Side-chain changes in a nanobody against a Hyphomonadaceae cupin

The target, a cupin type-2 domain-containing protein from Hyphomonadaceae: MTTILQSEVFMNSPVEEATDLGGGIRRTLLGYDDKILMAKVWFEAEAVGAVHTHPHSQVTYVVSGQFAAEVGGQTQLLGEGGCFFVPSMAPHGVVCVEPGILIDVFSPAREDFLAVEE

The starting binder, a nanobody of 117 residues: DVQLVESGGGVVQPGGSLRLSCVASGYISSLKILGWYRQAPGKEREKVAHIILPTIPLYADSAKGRFTISRDESKNTVYLQMNSLRPEDTAAYYCRAVASRGSEKYWGQGTLVTVSS

Backbone model:
């Protein structure tokens, strides 16, 4: 059973609480409700965010590092301050070139990030 | 059981050329990074050139203008054409592959390049 809740209105993003997704990727959830979710994602060099699709619209901001972002079959290198937009169901992924941090924002919230296993 | 097999290393005079090859054998899902690192005696392993698939080549500053990375997609093979070689290019050269499943990362065993008179 999946439940989407609301976050606190103020939060810190301690790396110690980040979820290890494997392959050199760690993620923590920041602010959210059922309409929007922000996540902070740490990448090691050569970590791969596999190409996938979802109905959620997504905007991603590069806080630090260098990433090759693929959206809809087009690929571009993005460094600090770079952004990309993912329309609903557009295939997308990233490859980390230099270690760094992405901020992902989704609308509606990624309910799969909030799932509680029974 | 996936293996990376390098070839093409050897001894060459300054100013010479070598072409390194790396073949990925075994079953790999889809590749995202394929390329080359090197390690000179007493130095850390460093990036030389790699392709962020499908088509983005990236080069270390020391390689720009002299080295060209290319790929034969049908054979899961990457090449490093090294021109205008210098003694400081002497190193063990290692193939590196990273698959779309980010846990699948591989090193080759290395091929030695020696640039000397």
């Amino acid at each position: 059973m999946t439940t989407i809740l609301q976050s606190e209105v103020f939060m810190n993003s301690p790396v110690e609480e980040a979820t290890d997704l494997g392959g050199g990727i760690r993620r923590t959830l920041l602010g959210y409700d059922d309409k929007i979710l922000m996540a902070k994602v740490w990448f090691e060099a050569e970590a791969v965010g596999a190409v996938h699709t979802h109905p959620h619209s997504q905007v991603t901001y590069v806080v630090s590092g260098q990433f090759a972002a693929e959206v809809g079959g087009q690929t571009q290198l993005l460094g600090e301050g770079g952004c990309f937009f993912v329309p609903s169901m557009a295939p997308h992924g990233v490859v980390c070139v230099e270690p760094g941090i992405l901020i992902d924002v989704f609308s509606p919230a990624r309910e799969d990030f909030l799932a509680v296993e029974e | 059981d996936v293996q990376l097999v390098e070839s093409g290393g050897g001894v060459v005079q300054p100013g010479g050329s070598l072409r390194l090859s790396c073949v990925a054998s075994g079953y790999i899902s889809s590749l995202k990074i394929l390329g080359w690192y090197r390690q000179a005696p007493g130095k850390e392993r460093e990036k030389v050139a790699h392709i962020i698939l499908p088509t983005i080549p990236l080069y270390a500053d020391s390689a720009k203008g002299r080295f060209t990375i290319s790929r034969d997609e049908s054979k899961n093979t990457v090449y490093l054409q090294m021109n205008s070689l210098r003694p400081e290019d002497t190193a063990a050269y290692y193939c590196r592959a990273v698959a779309s499943r980010g846990s699948e990362k591989y090193w080759g065993q290395g091929t030695l390049v020696t640039v000397s008179s």

Residues are numbered sequentially along each chain, not by an antibody scheme. Every structure and every judgment about binding here was computed rather than measured.

The site lay mostly on the target's strands, where the acidic Glu46, Glu70 and Glu98 accompanied a largely nonpolar surface formed by Val48, Ala68, Thr75, Leu77, Val95 and Val97. In the starting model, the nanobody's Arg96, Lys32 and Lys47 formed salt bridges with those three glutamates, respectively. Its Tyr37 and Val98 also met the target's Glu46, while Ile33 of CDR1 and Ile52, Ile56 and Leu58 of CDR2 supplied hydrophobic packing. Each round made substitutions in the baseline, the best nanobody up to that point, and was compared with it.

Round 1 made Gly102→Asn in CDR3, which was predicted to improve binding. Glycine had only grazed the target's Gly23, whereas asparagine hydrogen-bonded to its backbone. The neighboring Ser103 also settled against Gly23 and bonded to the backbones of the target's Gly23 and Val48, although the nanobody's Lys47 lost its bond to the target's Val97 backbone. Exposed backbone offers partners for small polar side chains, and these probably anchored the loop. This variant became the baseline.

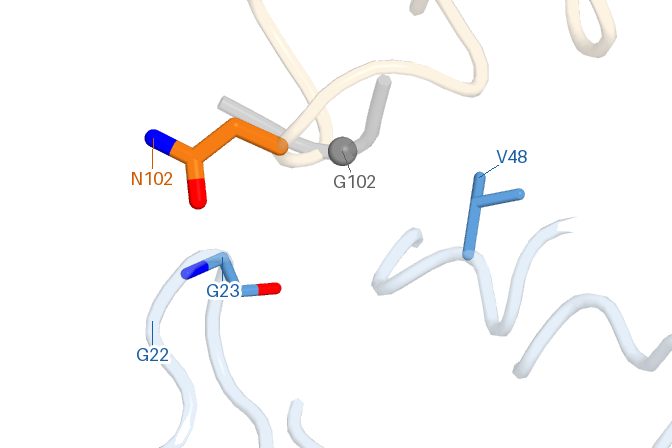
Gly102→Asn near Gly22, Gly23 and Val48, with the old side chain in gray, the new one in orange and target residues in blue. Dashes in these pictures mark polar contacts in a single prediction; a bond that most other predictions lack is treated as absent in the text.

Round 2 combined Ile28→Thr/Ile33→Leu/Ala99→Ser and left predicted binding about the same. In CDR1, position 28 had no steady target contact either way, and Leu33 kept isoleucine's packing against the target's Glu46 but not Val95. Ser99 in CDR3 brushed the target's Val48 just as alanine had. The baseline was kept.

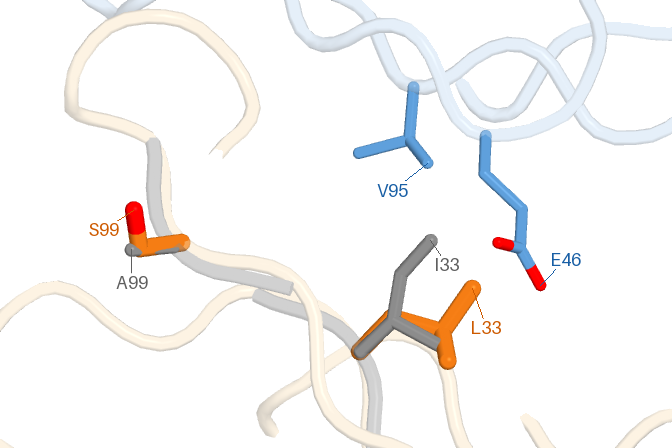
Ile33→Leu and Ala99→Ser, shown with the target's Glu46 and Val95.

With Ile33→His/Ile56→Tyr/Arg96→Asn in round 3, the nanobody was far less likely to bind, by the model, and had no reliable pose. Ile33 had rested on the target's Glu46 and Val95, Ile56 on Thr75 and Leu77, and Arg96 had paired with Glu46. Two aliphatic contacts were exchanged for more polar rings and a complementary charge was removed, any of which could have contributed.

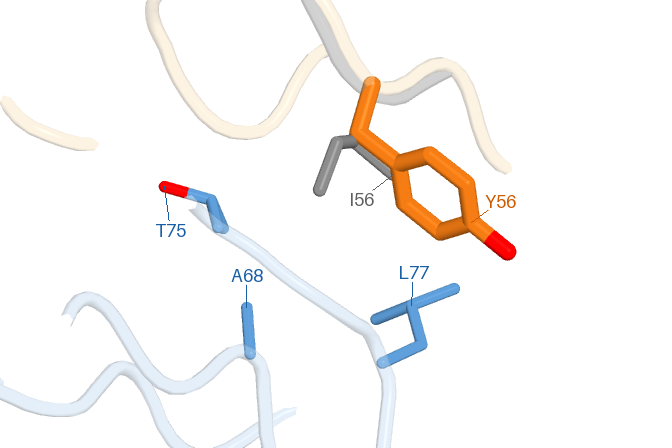
Ile56→Tyr laid onto the earlier design's pose, beside the target's Ala68, Thr75 and Leu77.

Round 4 tried Ile33→Ala/Leu58→Ile/Lys105→Arg, a set predicted to impair binding. Ala33 no longer reached the target's Glu46 or Val95. Elsewhere the contacts grew: Ile58 added the target's Leu77 to Val97, and Lys47 recovered its backbone bond. Arg105 in CDR3 formed a salt bridge with the target's Glu46, which lysine had hardly touched, and bonded to the Ala45 backbone. The shortened side chain at 33 may have outweighed these gains, and the set was dropped.

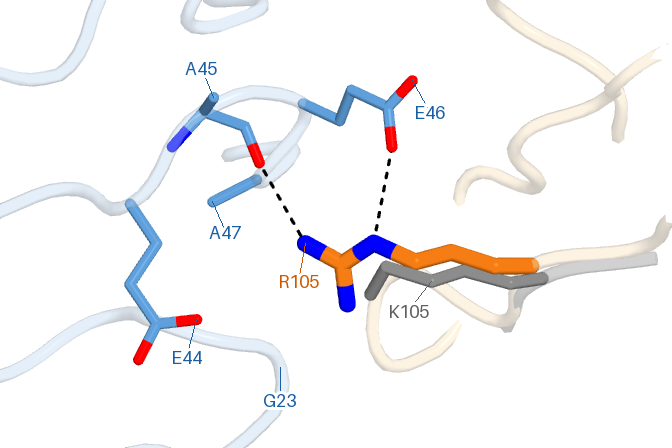
Lys105→Arg among the target's Gly23, Glu44, Ala45, Glu46 and Ala47.

Ser100→His, alone in round 5, made binding less likely by the model. Like serine, histidine only skimmed the target's Val48 and Ala50. Lys47 regained its bond to the target's Val97, but Asn102 lost its bond to Gly23. The ring apparently found no useful partner and may have disturbed CDR3, so serine stayed.

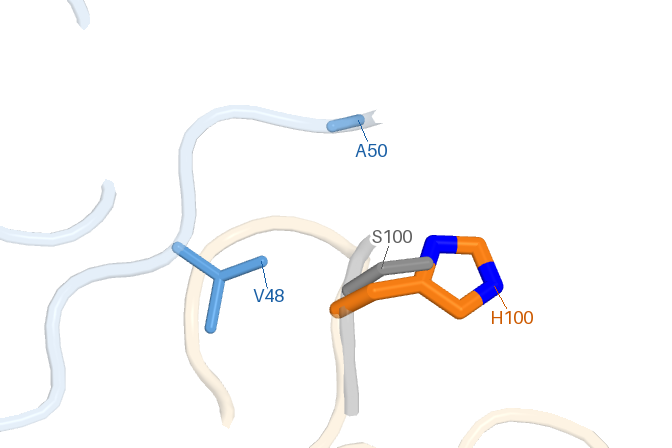
Ser100→His next to the target's Val48 and Ala50.

In round 6, Ile52→Val/Val98→Leu was predicted to impair binding. Both positions kept their partners on the target, Ala68 and Val95 for residue 52 and Glu46 for residue 98. The losses came elsewhere, as Tyr37 gave up its hydrogen bond to the target's Glu46, and Asn102 and Ser103 both gave up theirs to Gly23. A longer side chain at 98 might have displaced these polar contacts. The pair was not adopted.

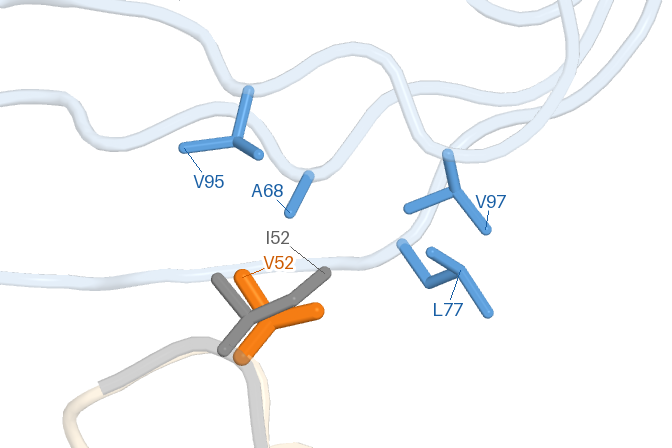
Ile52→Val facing the target's Ala68, Leu77, Val95 and Val97.

Round 7 tested Ile33→Ala by itself, and the nanobody was far less likely to bind, by the model. Packing against the target's Glu46 and Val95 disappeared, and new contacts from Ile56 to the target's Gln76 and from Ser103 to Ala47 did not compensate. A methyl group seemed too little for this position. That supported the reading of round 4, where the accompanying substitutions may have softened the loss.

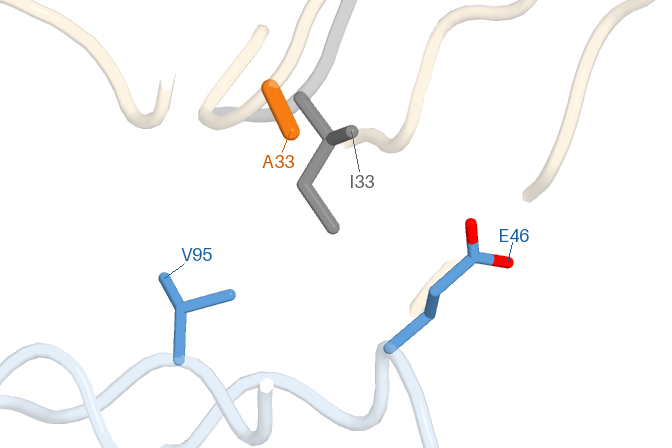
Ile33→Ala with the target's Glu46 and Val95.

Round 8 paired Leu34→Met/Ile52→Val, and binding was predicted to improve. Residue 34 in CDR1 made no steady target contact before or after, and Val52 lay against the target's Ala68 and Val95 as isoleucine had, so the contacts did not explain the gain. The result did make Val98→Leu the likelier cause of the setback in round 6. Both substitutions entered the baseline.

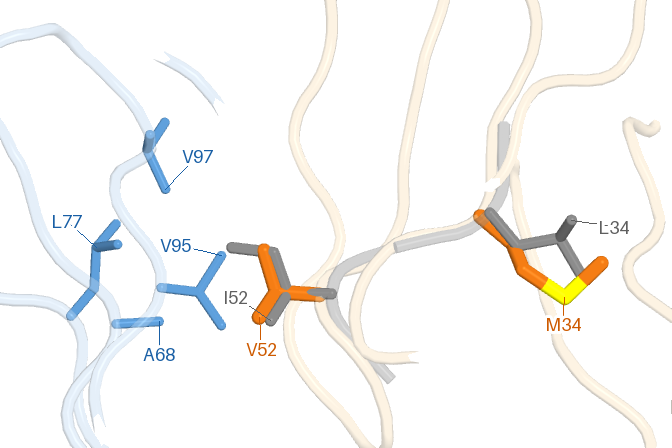
Ile52→Val and Leu34→Met, with the target's Ala68, Leu77, Val95 and Val97.

Ile33→Val/Pro54→Gly/Ala99→Ser followed in round 9, with no appreciable change in predicted binding. Val33 retained only a slight touch on the target's Val95, Gly54 stayed clear of the target like proline, and Ser99 still grazed Val48. The nanobody's Leu53 gained packing on the target's Ala68, Ala69 and Glu70, perhaps because glycine freed the CDR2 backbone. Meanwhile Lys32 lost the target's Val95 and Ile56 lost Thr75. Gains and losses seemed to cancel, and the baseline stood.

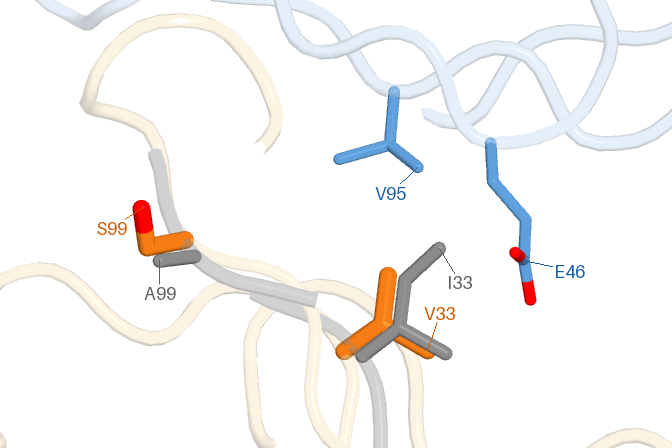
Ile33→Val and Ala99→Ser, drawn with the target's Glu46 and Val95.

Round 10 introduced Lys32→Arg/Arg96→Leu/Ser103→Leu, which was predicted to impair binding severely and yielded no dependable pose. Lys32 had paired with the target's Glu70 while lying on Val48 and Val95. Arginine preserved that charge, but Leu96 could not form the salt bridge to the target's Glu46, and Leu103 had no hydroxyl for the backbone around Gly23 and Val48. These polar losses were plausible causes, though neither was isolated.

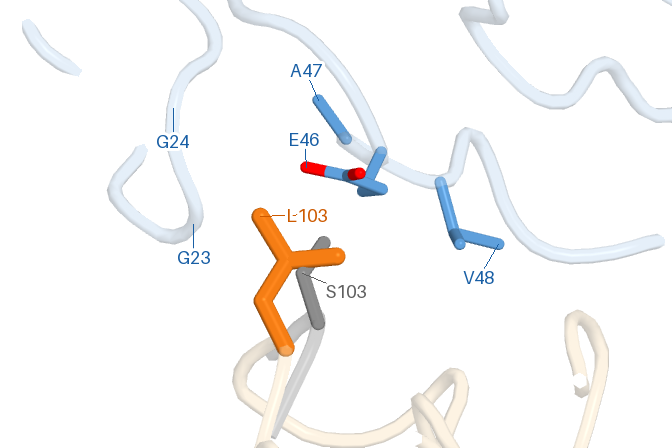
Ser103→Leu near the target's Gly23, Gly24, Glu46, Ala47 and Val48.

After Lys32→Arg/Ile56→Gln/Asn102→Arg in round 11, binding was much less likely by the model. Arg32 reproduced lysine's contacts, including the salt bridge to the target's Glu70. Gln56 lost isoleucine's packing on the target's Thr75 and only brushed Leu77, which Leu58 now contacted. Arg102 skimmed the target's Leu21, Gly22 and Gly23, where asparagine's contact had also become slight. A polar amide may have suited the surface under residue 56 poorly, but neither arginine could be cleared of blame.

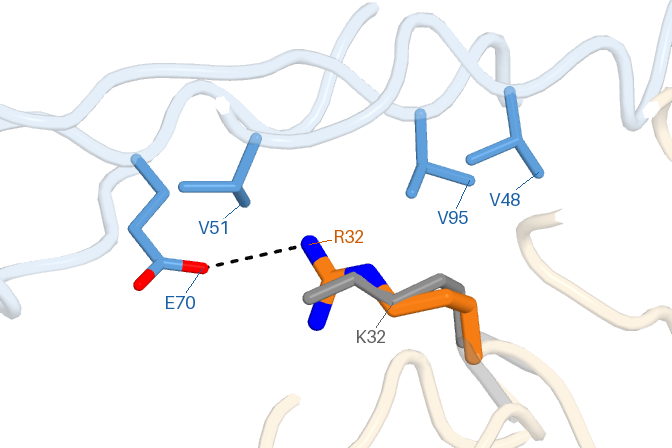
Lys32→Arg with the target's Val48, Val51, Glu70 and Val95.

The only substitution in round 12, Val98→Tyr, was predicted to impair binding greatly. Valine had fitted against the target's Glu46, while the tyrosine variant could not be placed with confidence. Together with the leucine of round 6, this suggested little spare room beside a glutamate already engaged by the nanobody's Tyr37 and Arg96.

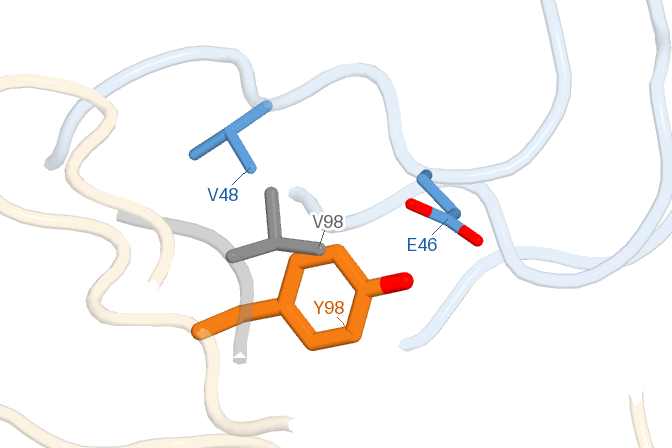
Val98→Tyr beside the target's Glu46 and Val48.

Round 13 made Ser100→Arg, leaving the nanobody far less likely to bind, by the model. Serine had sat lightly by the target's Val48 and Ala50, and with arginine no trustworthy pose emerged. Although the site was acidic overall, these immediate neighbors offered no countercharge, so a bulky cation was probably ill suited here.

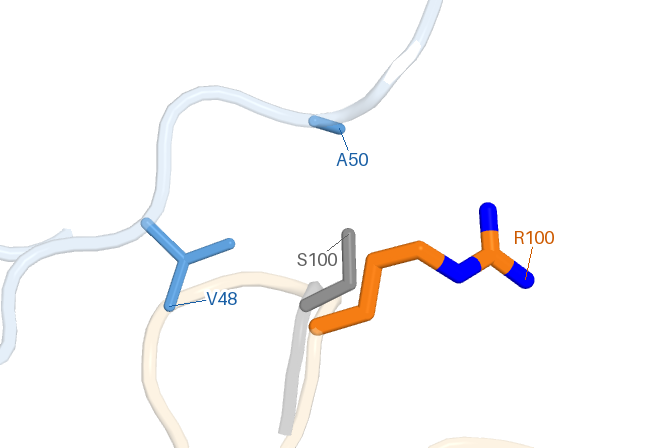
Ser100→Arg by the target's Val48 and Ala50.

In round 14, Thr55→Ser/Leu58→Gly/Ser103→Ile was predicted to impair binding heavily, again without a reliable pose. Thr55 in CDR2 had made no steady target contact. Glycine at 58, however, removed the side chain covering the target's Val97, and isoleucine at 103 put a branched hydrocarbon where serine had bonded to the Gly23 and Val48 backbones. Either could have been responsible, and the baseline remained that of round 8.

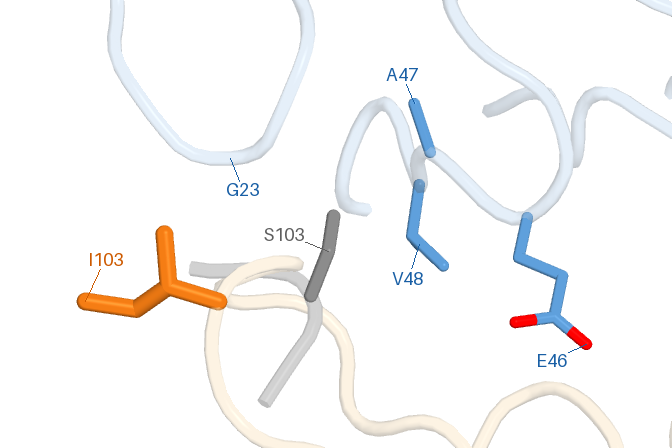
Ser103→Ile laid onto the earlier design's pose, near the target's Gly23, Glu46, Ala47 and Val48.

Round 15 brought together Pro54→Gly/Ala99→Ser/Ser100→Glu, and the nanobody was more likely to bind, by the model. Unlike serine, Glu100 packed against the target's Val48 and Ala50 and hydrogen-bonded to the Val51 backbone. A carboxylate can accept a bond from a backbone amide, which might explain why it fitted where arginine had not. Gly54 and Ser99 added no direct contacts, while Leu53, Lys32 and Ile56 shifted as in round 9. That round had also changed residue 33, so the comparison favored Glu100 without isolating it. All three substitutions were carried forward.

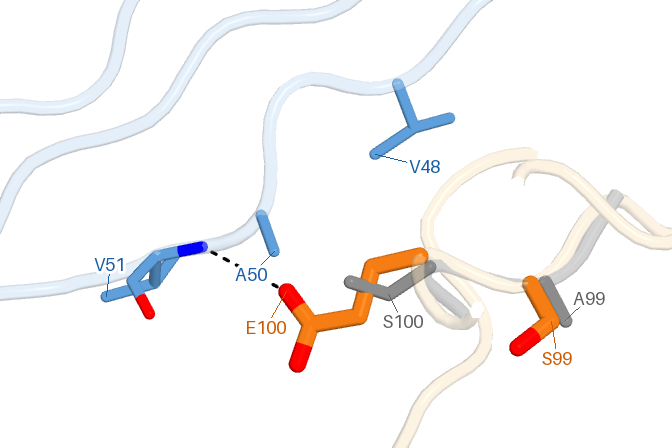
Ser100→Glu and Ala99→Ser, with the target's Val48, Ala50 and Val51.

Ile28→Thr/Ile33→Leu/Pro57→Leu, in round 16, was predicted to improve binding. Residues 28 and 57 had no steady target contact before or after, and Leu33 touched the target's Glu46 and Val95 more lightly than isoleucine had. The framework's Lys47 regained its bond to the target's Val97 backbone and its salt bridge to Glu98, and Ile56 reached Ala68, while Asn102 lost its bond to Gly23. Replacing a rigid proline may have let CDR2 and the framework settle, since the other two substitutions had been part of a neutral set in round 2, on an older baseline. This variant became the baseline.

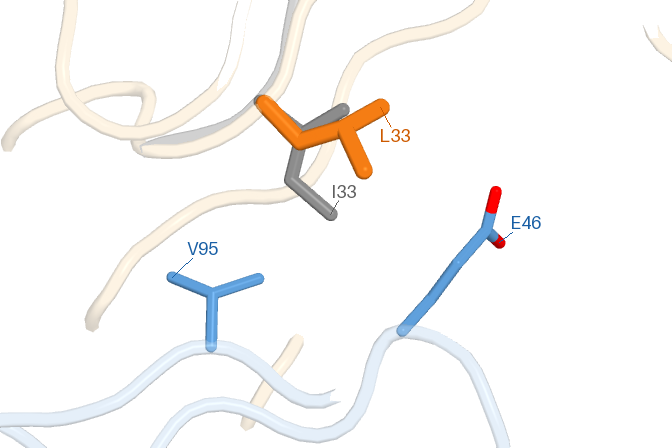
Ile33→Leu with the target's Glu46 and Val95.

Round 17 tried Leu53→Ala/Glu100→Val, and predicted binding was sharply impaired. Leu53 had spanned the target's Ala68, Ala69, Glu70, Thr75 and Val95, whereas alanine merely grazed Thr75. Val100 still rested on the target's Val48 and Ala50 but lost the bond to Val51. Thr55 also lost a hydrogen bond to the target's Thr75 and Ser103 its contact with Ala47, against new packing of Arg96 on Glu46. Both CDR2 and CDR3 appeared to loosen, and the pair was discarded.

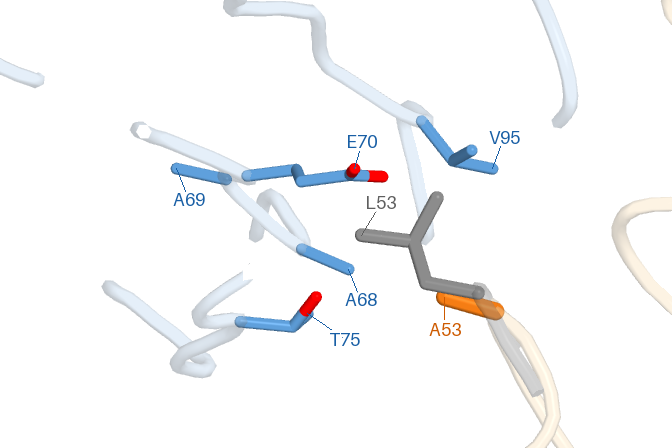
Leu53→Ala over the target's Ala68, Ala69, Glu70, Thr75 and Val95.

With Arg96→Tyr/Ser103→Gly/Lys105→Arg in round 18, the model found binding less likely. Tyr96 exchanged the salt bridge to the target's Glu46 for a hydrogen bond and packing. Arg105, where lysine had simply rested on that glutamate, supplied a salt bridge to it and bonded to the Ala45 backbone. Gly103 lost all of serine's contacts, Lys47 parted from the target's Glu98, and Val98 from Glu46. Keeping a charge partner for Glu46 may have limited the damage, but the baseline was retained.

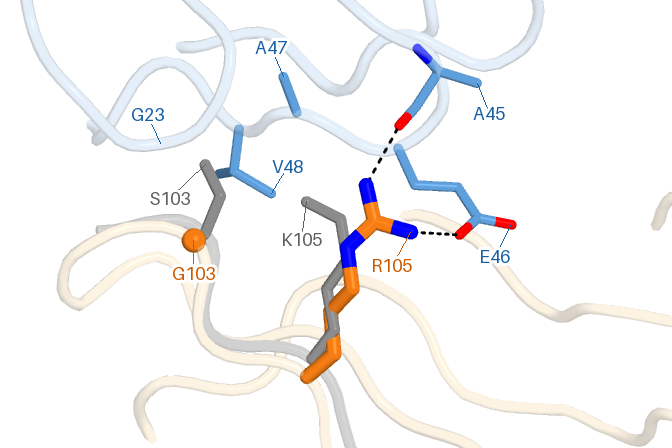
Ser103→Gly and Lys105→Arg, with the target's Gly23, Ala45, Glu46, Ala47 and Val48.

Round 19 combined Glu100→Arg/Ser103→Gly, which was predicted to impair binding markedly. Arg100 only brushed the target's Val48 and Ala50 and made no bond to Val51. Gly103 again had no steady contact, and Lys32 slipped off the target's Val48. CDR3 thus lost its backbone hydrogen bonds at both positions, consistent with rounds 13 and 18.

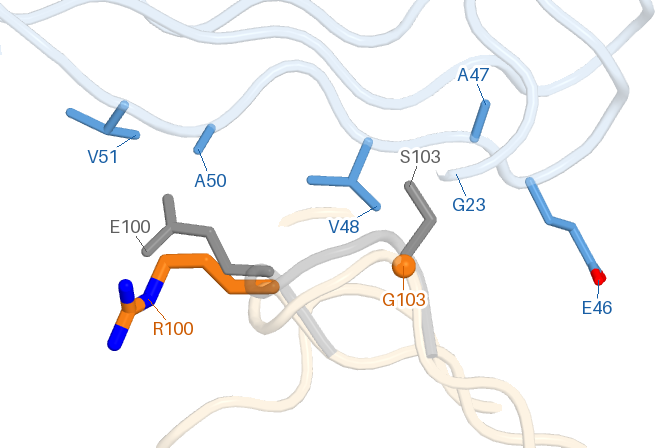
Glu100→Arg and Ser103→Gly, with the target's Gly23, Glu46, Ala47, Val48, Ala50 and Val51.

The best design was the baseline from round 16, carrying Ile28→Thr/Ile33→Leu/Leu34→Met/Ile52→Val/Pro54→Gly/Pro57→Leu/Ala99→Ser/Ser100→Glu/Gly102→Asn. By the model, it was far more likely to bind than the starting nanobody, and its interface was predicted with confidence.

Its sequence: DVQLVESGGGVVQPGGSLRLSCVASGYTSSLKLMGWYRQAPGKEREKVAHIVLGTILLYADSAKGRFTISRDESKNTVYLQMNSLRPEDTAAYYCRAVSERNSEKYWGQGTLVTVSS

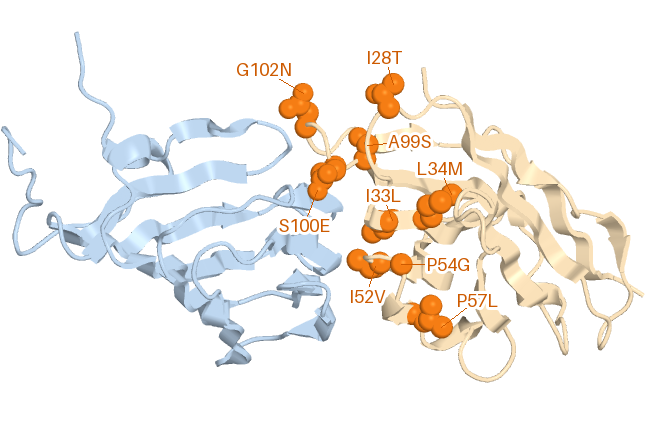
The whole final complex, with the target in pale blue, the binder in pale orange and the side chains that differ from the start as orange spheres.

The predictions favored a binder that met the target's glutamates with well-placed positive charges: Lys32 for Glu70, Lys47 for Glu98, and Arg96, supported by Tyr37, for Glu46. They favored aliphatic side chains at binder positions 52, 53, 56 and 58 to cover the target's Ala68, Thr75, Leu77, Val95 and Val97, with Thr55 bonding to Thr75. The two CDR2 prolines were replaced in improving sets, possibly helping this stretch to seat. In CDR3, the preference was for a compact valine at 98 and for polar groups that could reach target backbone, Glu100 for Val51 and Ser103 for Gly23 and Val48. Asn102 was favored over glycine, although its own hydrogen bond did not persist.

The clearest things to avoid, each predicted to impair binding on its own, were alanine at binder position 33, tyrosine at 98, and histidine or arginine at 100. Position 33 appeared to need a branched aliphatic side chain, even when its target contacts were slight. Every variant that replaced Lys32, Leu53, Ile56, Leu58, Arg96 or Ser103 also had poorer predicted binding, but always with other substitutions present, so the case for keeping each of them was less certain.